# A minibinder against a DUF3081 protein

The target was the DUF3081 domain-containing protein from Shewanella colwelliana.

Target sequence: METQIKFTKALLAYSRVTHCGEKTARGYQFNDVEVWADFDGYTCYMQSGGVTLTLLFHGKFLLEYDSRDKLKRFIRQLDKLAH

Starting binder sequence: QRYRIEGERPLSPEERMLFLRIFFQAALERQAEAEGEPKITPAIARKVLRRARKKYGLSDGELAELERVAAEKIASQ

Computed backbone of the complex, before any changes:
Amino acid sequence: METQIKFTKALLAYSRVTHCGEKTARGYQFNDVEVWADFDGYTCYMQSGGVTLTLLFHGKFLLEYDSRDKLKRFIRQLDKLAH
Amino acid sequence: QRYRIEGERPLSPEERMLFLRIFFQAALERQAEAEGEPKITPAIARKVLRRARKKYGLSDGELAELERVAAEKIASQ
């Protein structure tokens, strides 16, 4: 349960990065969190430190990560950004 | 070694609205770029809203919220 991604928190964190961050070639970056969207494909992406979170408009998510430590750090980053 | 977790559940109305705001803001930027406009104009906002209403099947409440988002973006640029 502690590693479970909450969509609301992730989407709020996404919005914080677009608000506070700097534009990149594909989206926005704030600190070491990059976010971008493919709205034709109904998809949002968030990436940091070897972790990629994919959020689809119909409610599916995909989380890819190199290690549990990196995932825990990513979740903490999302928590801070969404707060 | 790369690990993968996935899941699926219905979006709450709040989550749906957050997605819609993200996609709408990206669409506004893309439309301004396509038209060669340095800023989001009311005309651009109307075009993108019309398309979003059809694309996502927006309720009246959702449409009103995106209208407010567009107005705020225009005022802040």

All structures and binding changes described here were computational predictions, not experimental observations.

## The strand and the helices

The first variant put valine in place of Glu6, on the binder's strand, and tryptophan in place of Glu29, on its first helix. Its predicted affinity was lower than that of the incumbent, the best design so far and at this point the starting one. Glu6 had formed a salt bridge with the target's Lys60 and packed against its Leu62; valine only grazed them. Trp29 traded a hydrogen bond to the target's Tyr28 for contact with its Lys23. Either lost polar interaction could have mattered.

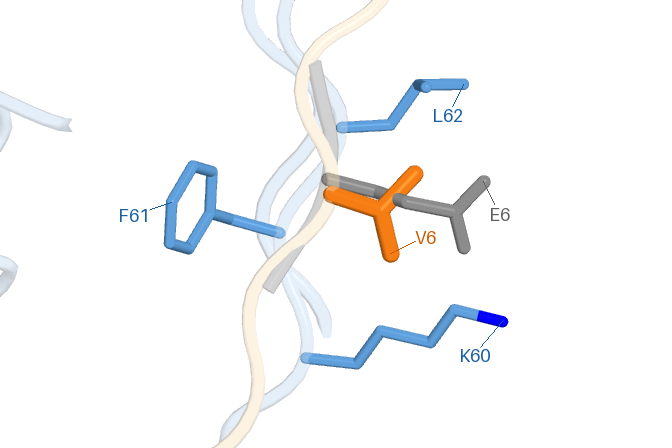
Valine in place of Glu6 beside the target's Lys60, Phe61 and Leu62, with the old side chain gray, the new one orange and target residues blue. The close-ups each come from a single predicted structure, whose polar contacts are dashed; the text goes by what most predictions agree on, which may be fewer bonds.

Glutamine in place of Glu67, set against the incumbent, gave equivalent predicted binding. Neither residue kept up any contact with the target from this spot on the third helix, so the charge seemed dispensable. The mutation was not kept.

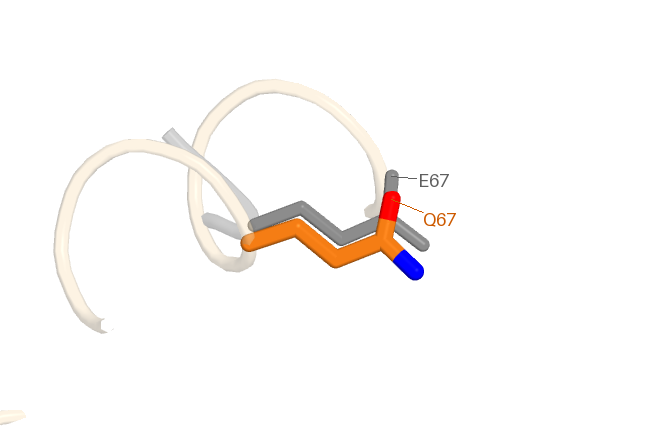
Glutamine in place of Glu67, with no target residue close enough to draw.

Next came valine in place of Arg9, in the loop after the strand, and phenylalanine in place of Leu20, on the first helix: modelled binding worsened. Val9 retained the backbone hydrogen bond to the target's Gly59 and added contact with its Phe7, while Phe20 lay against the target's Phe57 as leucine had. Elsewhere, contacts shifted both ways, and Glu6 lost its salt bridge to the target's Lys60. A disturbed strand was one possible explanation.

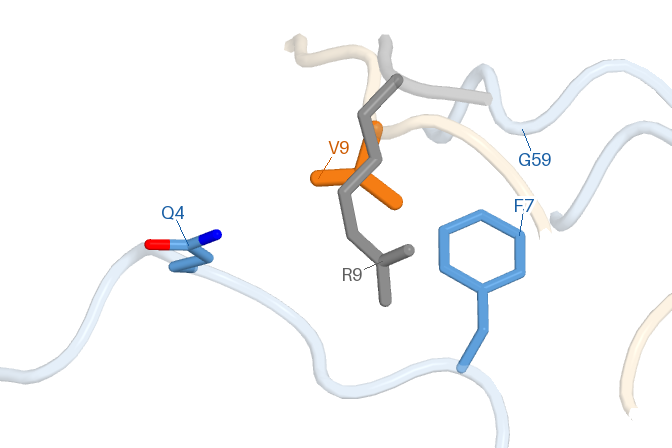
Valine in place of Arg9, with the target's Gln4, Phe7 and Gly59.

With lysine in place of the binder's Leu11 and tyrosine in place of its Phe23, predicted affinity fell far below the incumbent's. From the loop, leucine had covered the target's Phe7, Phe57 and Gly59; lysine made no lasting contact. On the first helix, Tyr23 gained a hydrogen bond to the backbone of the target's Leu55 but gave up its Phe39, Thr43 and Phe57. Both mutations brought polar groups to a largely hydrophobic surface, which probably accounted for the loss.

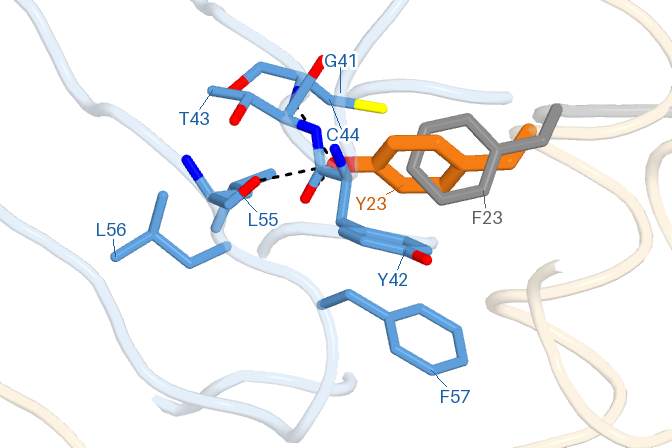
Tyrosine in place of Phe23, with target residues including Tyr42, Cys44, Leu55 and Phe57.

Threonine in place of Arg9 and glutamine in place of Arg16, versus the incumbent, gave weaker computed binding. Thr9 made the same contacts as valine had. On the first helix, Arg16 had rested against the target's Phe57, which the shorter glutamine hardly reached. That loss may have contributed, as may branching near the backbone at position 9, a feature threonine shares with valine.

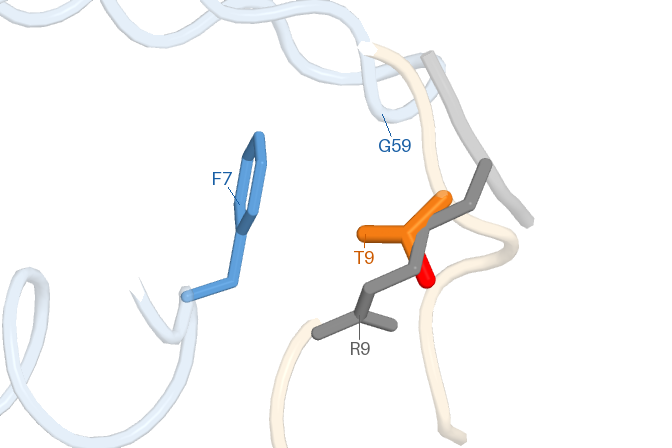
Threonine in place of Arg9, with the target's Phe7 and Gly59.

For leucine in place of Glu6 and tyrosine in place of Leu18, the prediction was that binding worsened greatly. Leu6 still touched the target's Leu62 but could not pair with its Lys60. On the first helix, Leu18 had fitted against Thr8, Leu11 and Leu12 of a target helix, and tyrosine kept only the leucines. A large, flat ring may have fitted poorly there, though the missing salt bridge could share the blame.

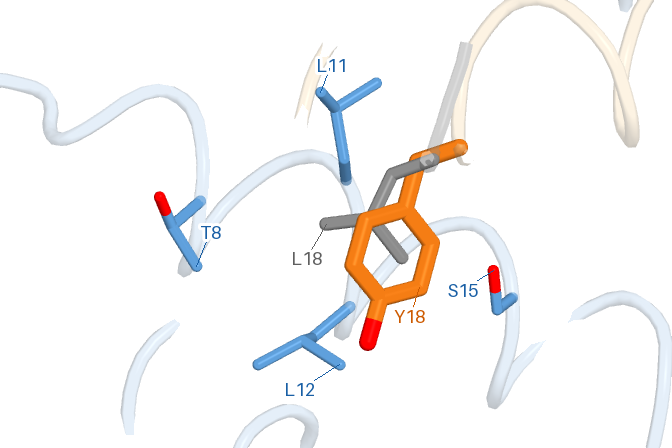
Tyrosine in place of Leu18, with the target's Thr8, Leu11, Leu12 and Ser15.

## The binder's loops and outer surface

The variant with arginine in place of Gly57 and glutamate in place of Asp60 had a higher predicted affinity than the incumbent, and replaced it. Neither position, in a loop and the third helix respectively, engaged the target before or after, so contacts did not explain the gain. Glutamate generally suits a helix better than aspartate, and a steadier binder fold was one possibility.

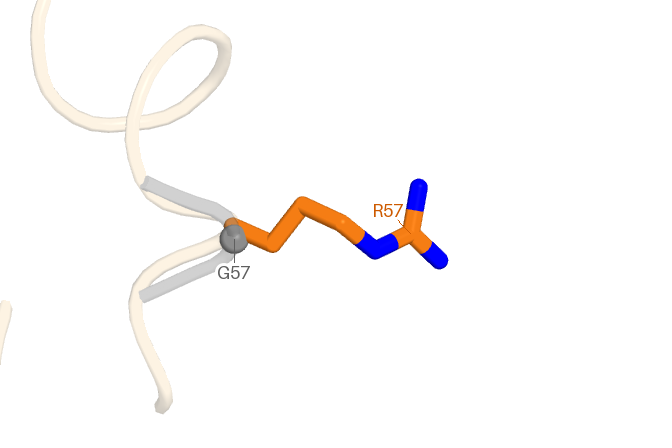
Arginine in place of Gly57, with no target residue within drawing range.

Glutamine in place of Arg9 and glutamate in place of Gln31, against the new incumbent, gave stronger modelled binding, and both were carried forward. Gln9 preserved the bond to the target's Gly59, packed against its Phe7 and added a hydrogen bond to the backbone of its Ile5. Valine and threonine had also reached Phe7, so the amide's extra bond looked like the useful difference. Position 31, on the first helix, stayed clear of the target, but its contribution could not be separated.

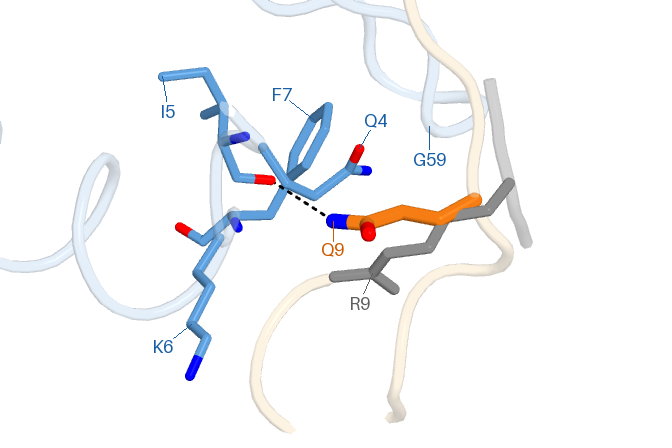
Glutamine in place of Arg9, with target residues including Ile5, Phe7 and Gly59.

## The strand and its flanking loops

Methionine in place of Arg4 and arginine in place of Glu8 came next, and predicted binding held, leaving the incumbent in place. Met4 kept contact with the target's Leu62 and also touched its Glu64. Arg8 lay against the target's Lys60 as glutamate had, now bringing like charges together. The pair was tolerated, perhaps because flexible side chains on an exposed strand can turn their charges toward water.

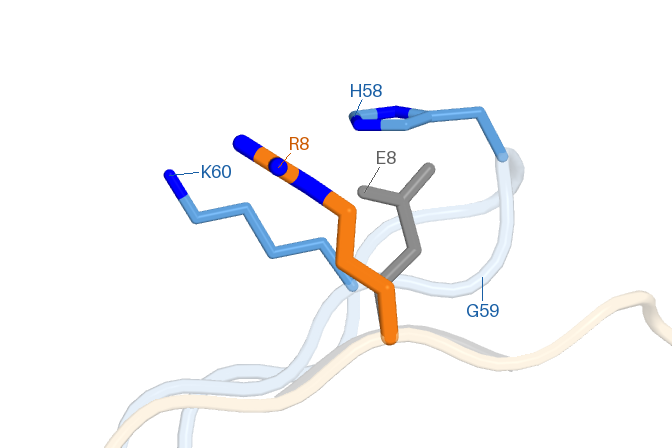
Arginine in place of Glu8, with the target's His58, Gly59 and Lys60.

With glutamine in place of the binder's Ile5, computed affinity was about the same as the incumbent's, and the mutation was dropped. Glutamine lost isoleucine's packing against the target's Phe61 and Tyr65, but gained a hydrogen bond to the backbone of its Thr3. The backbone pairing with the target's Leu63 survived, and may have mattered more than the side chain.

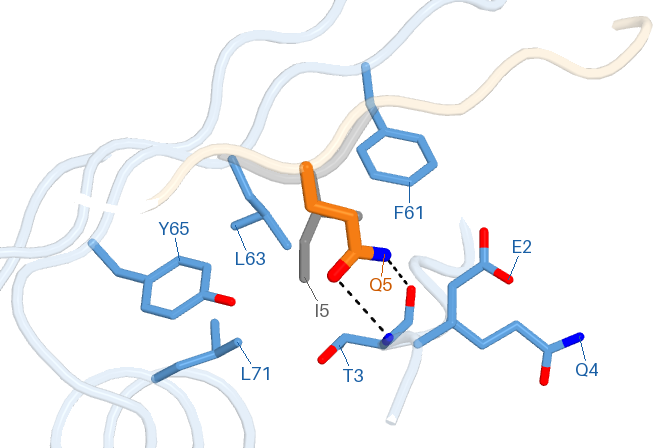
Glutamine in place of the binder's Ile5, with target residues including Thr3, Phe61, Leu63 and Tyr65.

Phenylalanine in place of Arg2, compared with the incumbent, gave equivalent predicted binding and was not retained. Arginine had made a salt bridge with the target's Asp66 and a hydrogen bond to the backbone of its Gly50; phenylalanine merely leaned on its Glu64. Polar contacts at this exposed end of the binder apparently added little.

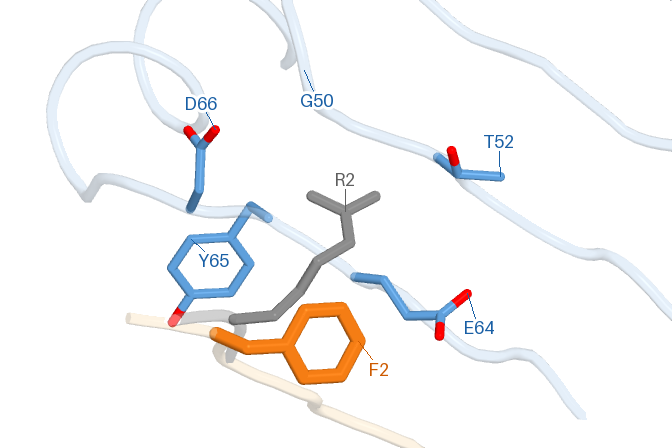
Phenylalanine in place of Arg2, with target residues including Gly50, Glu64 and Asp66.

For asparagine in place of Gln9 and tyrosine in place of Leu20, modelled binding held, and the incumbent stayed. Asn9 reproduced glutamine's contacts and added a hydrogen bond to the target's Gln4, consistent with either amide suiting this loop. Tyr20 still met the target's Phe57, suggesting that a ring at position 20 had not by itself caused the earlier loss with phenylalanine.

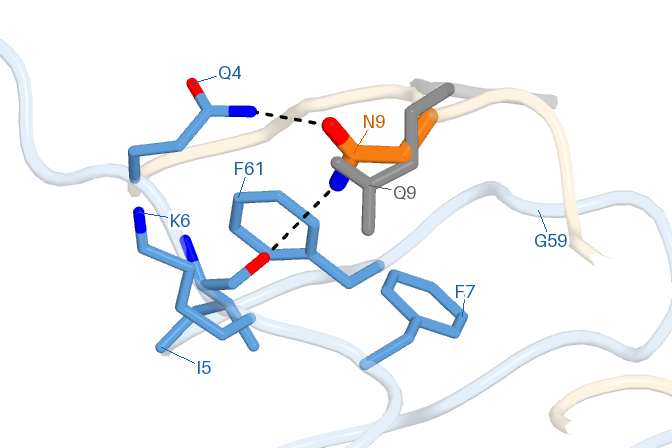
Asparagine in place of Gln9, with target residues including Gln4, Ile5, Phe7 and Gly59.

## The helical face and its neighbors

The variant with isoleucine in place of Arg4 and tryptophan in place of Ile22 had a far lower predicted affinity than the incumbent. Ile4 only brushed the target's Leu62, where arginine had packed. From the first helix, Ile22 had nestled against the target's Tyr14 and Cys44. Tryptophan left Cys44, extended toward the target's Ser15 and His19, and hydrogen-bonded to the backbone of its Leu11. The bulky ring may have displaced the helix despite these new contacts, although Ile4 could also have contributed.

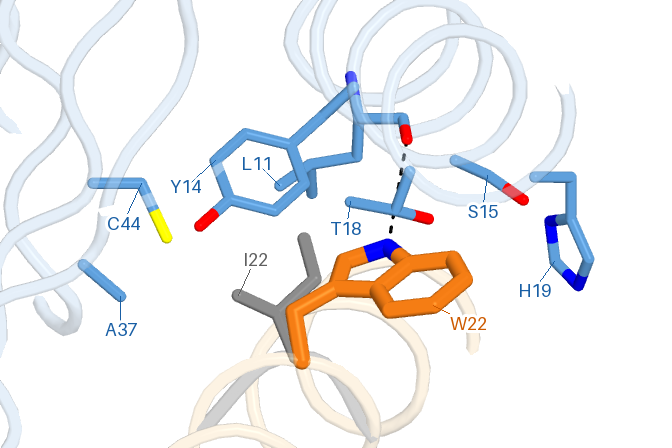
Tryptophan in place of Ile22, with target residues including Leu11, Tyr14, Ser15, His19 and Cys44.

Valine in place of Leu18, versus the incumbent, gave much weaker predicted binding. The shorter side chain still reached the target's Leu11 but no longer its Leu12, and valine is also a poorer helix former. This mutation stood alone, so position 18 clearly mattered to the prediction. Together with the tyrosine variant, it suggested a site matched to leucine's size and shape.

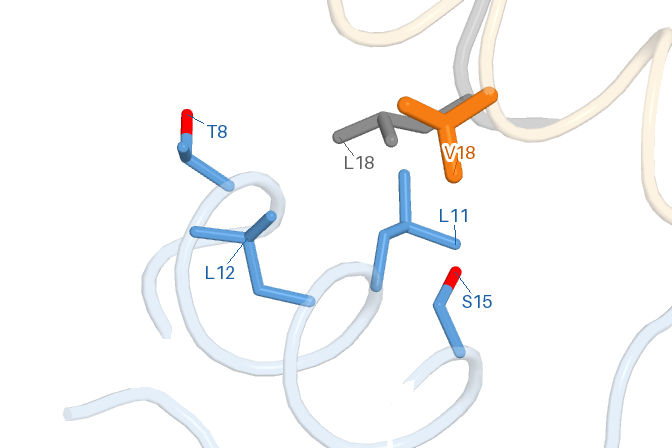
Valine in place of Leu18, with the target's Thr8, Leu11, Leu12 and Ser15.

Valine in place of Glu8 and glutamine in place of Glu15 followed: computed binding held, and neither was adopted. Val8 still touched the target's Lys60. Near the start of the first helix, Gln15 kept the packing against the target's Phe7 and Thr8 and the hydrogen bond to the threonine's side chain, losing the one to its backbone. Neither position seemed to need a negative charge.

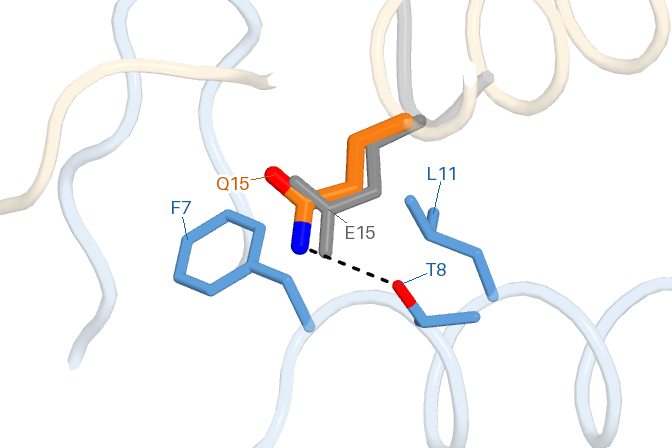
Glutamine in place of Glu15, with the target's Phe7, Thr8 and Leu11.

With leucine in place of Phe23, predicted affinity was higher than the incumbent's, and this variant took over. Leucine kept the target's Phe39 and Phe57 while giving up its Tyr42, Thr43 and Cys44. Meanwhile Arg51 and Ala52, on the binder's second helix, came against the target's Phe39. The smaller hydrophobic side chain probably let the neighboring helices settle more closely, an option the larger tyrosine had not offered.

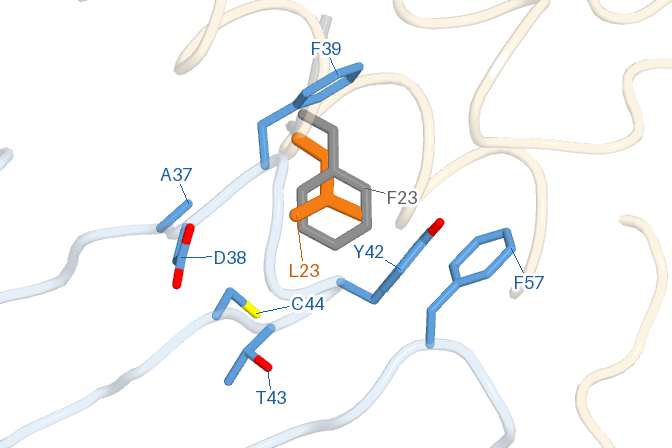
Leucine in place of Phe23, with target residues including Phe39, Tyr42, Cys44 and Phe57.

Leucine in place of Phe24 and methionine in place of Ala52, against that incumbent, gave equivalent modelled binding and were set aside. On the first helix, Phe24 had only skimmed the target's Phe39, so leucine's failure to reach it sacrificed little. Met52 packed against the same ring as alanine had, with no evident benefit from its length.

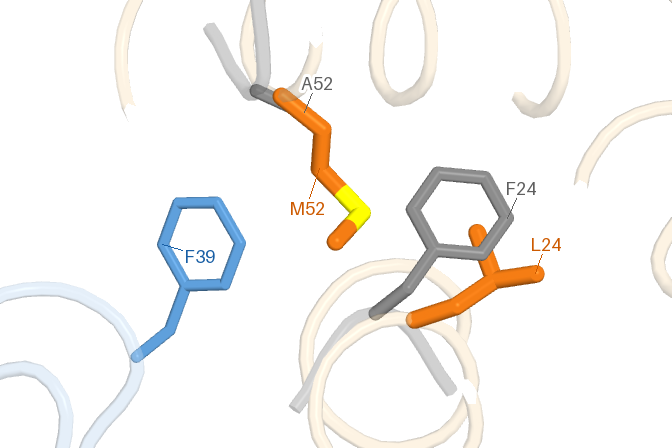
Methionine in place of Ala52 and leucine in place of Phe24, with the target's Phe39.

For phenylalanine in place of Ile22 and proline in place of Ala52, predicted binding worsened. Phe22 kept the target's Leu11 and Tyr14 and reached its Ser15, but the binder's Leu18 lost the target's Leu12. Pro52 no longer touched the target's Phe39, and the nearby binder residue Lys55 lost it too. Crowding at position 22, as suspected with tryptophan, and proline's distortion of the second helix were both plausible causes.

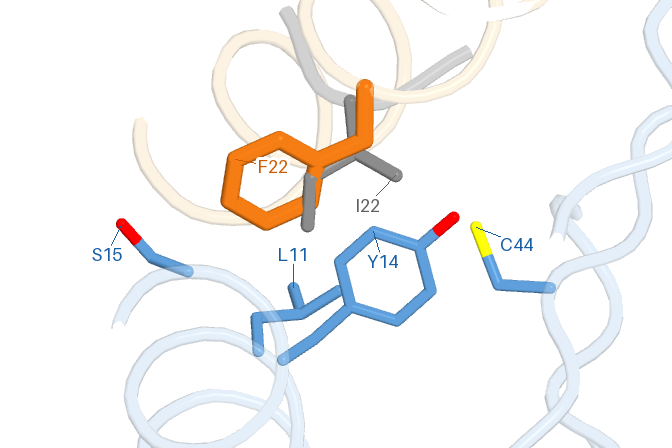
Phenylalanine in place of Ile22, with the target's Leu11, Tyr14, Ser15 and Cys44.

## The whole interface

The best design carried glutamine in place of Arg9, leucine in place of Phe23, glutamate in place of Gln31, arginine in place of Gly57 and glutamate in place of Asp60. It was predicted to bind far better than the starting design, with a confidently modelled interface.

Final binder sequence: QRYRIEGEQPLSPEERMLFLRILFQAALEREAEAEGEPKITPAIARKVLRRARKKYRLSEGELAELERVAAEKIASQ

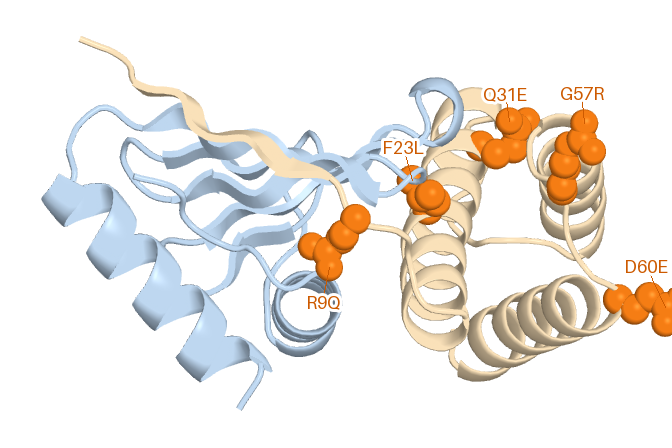
The final complex, with the target pale blue, the binder pale orange and the side chains that differ from the start as orange spheres.

The predictions favored a binder whose strand paired, backbone to backbone, with the target's Phe61, Leu63 and Tyr65. Side chains at binder positions 2, 5 and 8 were forgiving, whereas both variants that replaced Glu6, the partner of the target's Lys60, fared worse, each alongside another mutation. In the following loop, the preference was for an amide at position 9, able to reach the backbone of the target's Ile5, and a hydrophobic residue at 11 against its Phe7.

On the first helix, the predictions favored medium-sized aliphatic side chains: Leu18 against the target's Leu11 and Leu12, Ile22 against its Tyr14, and Leu23 between its Phe39 and Phe57. The binder's Phe19, never varied, sat among these, and alanine or methionine at position 52 also covered the target's Phe39. The clearest thing to avoid was shortening Leu18 to valine. Paired mutations also argued, less directly, against rings at 18 or 22, lysine at 11, tyrosine at 23, valine or threonine at 9, and proline at 52.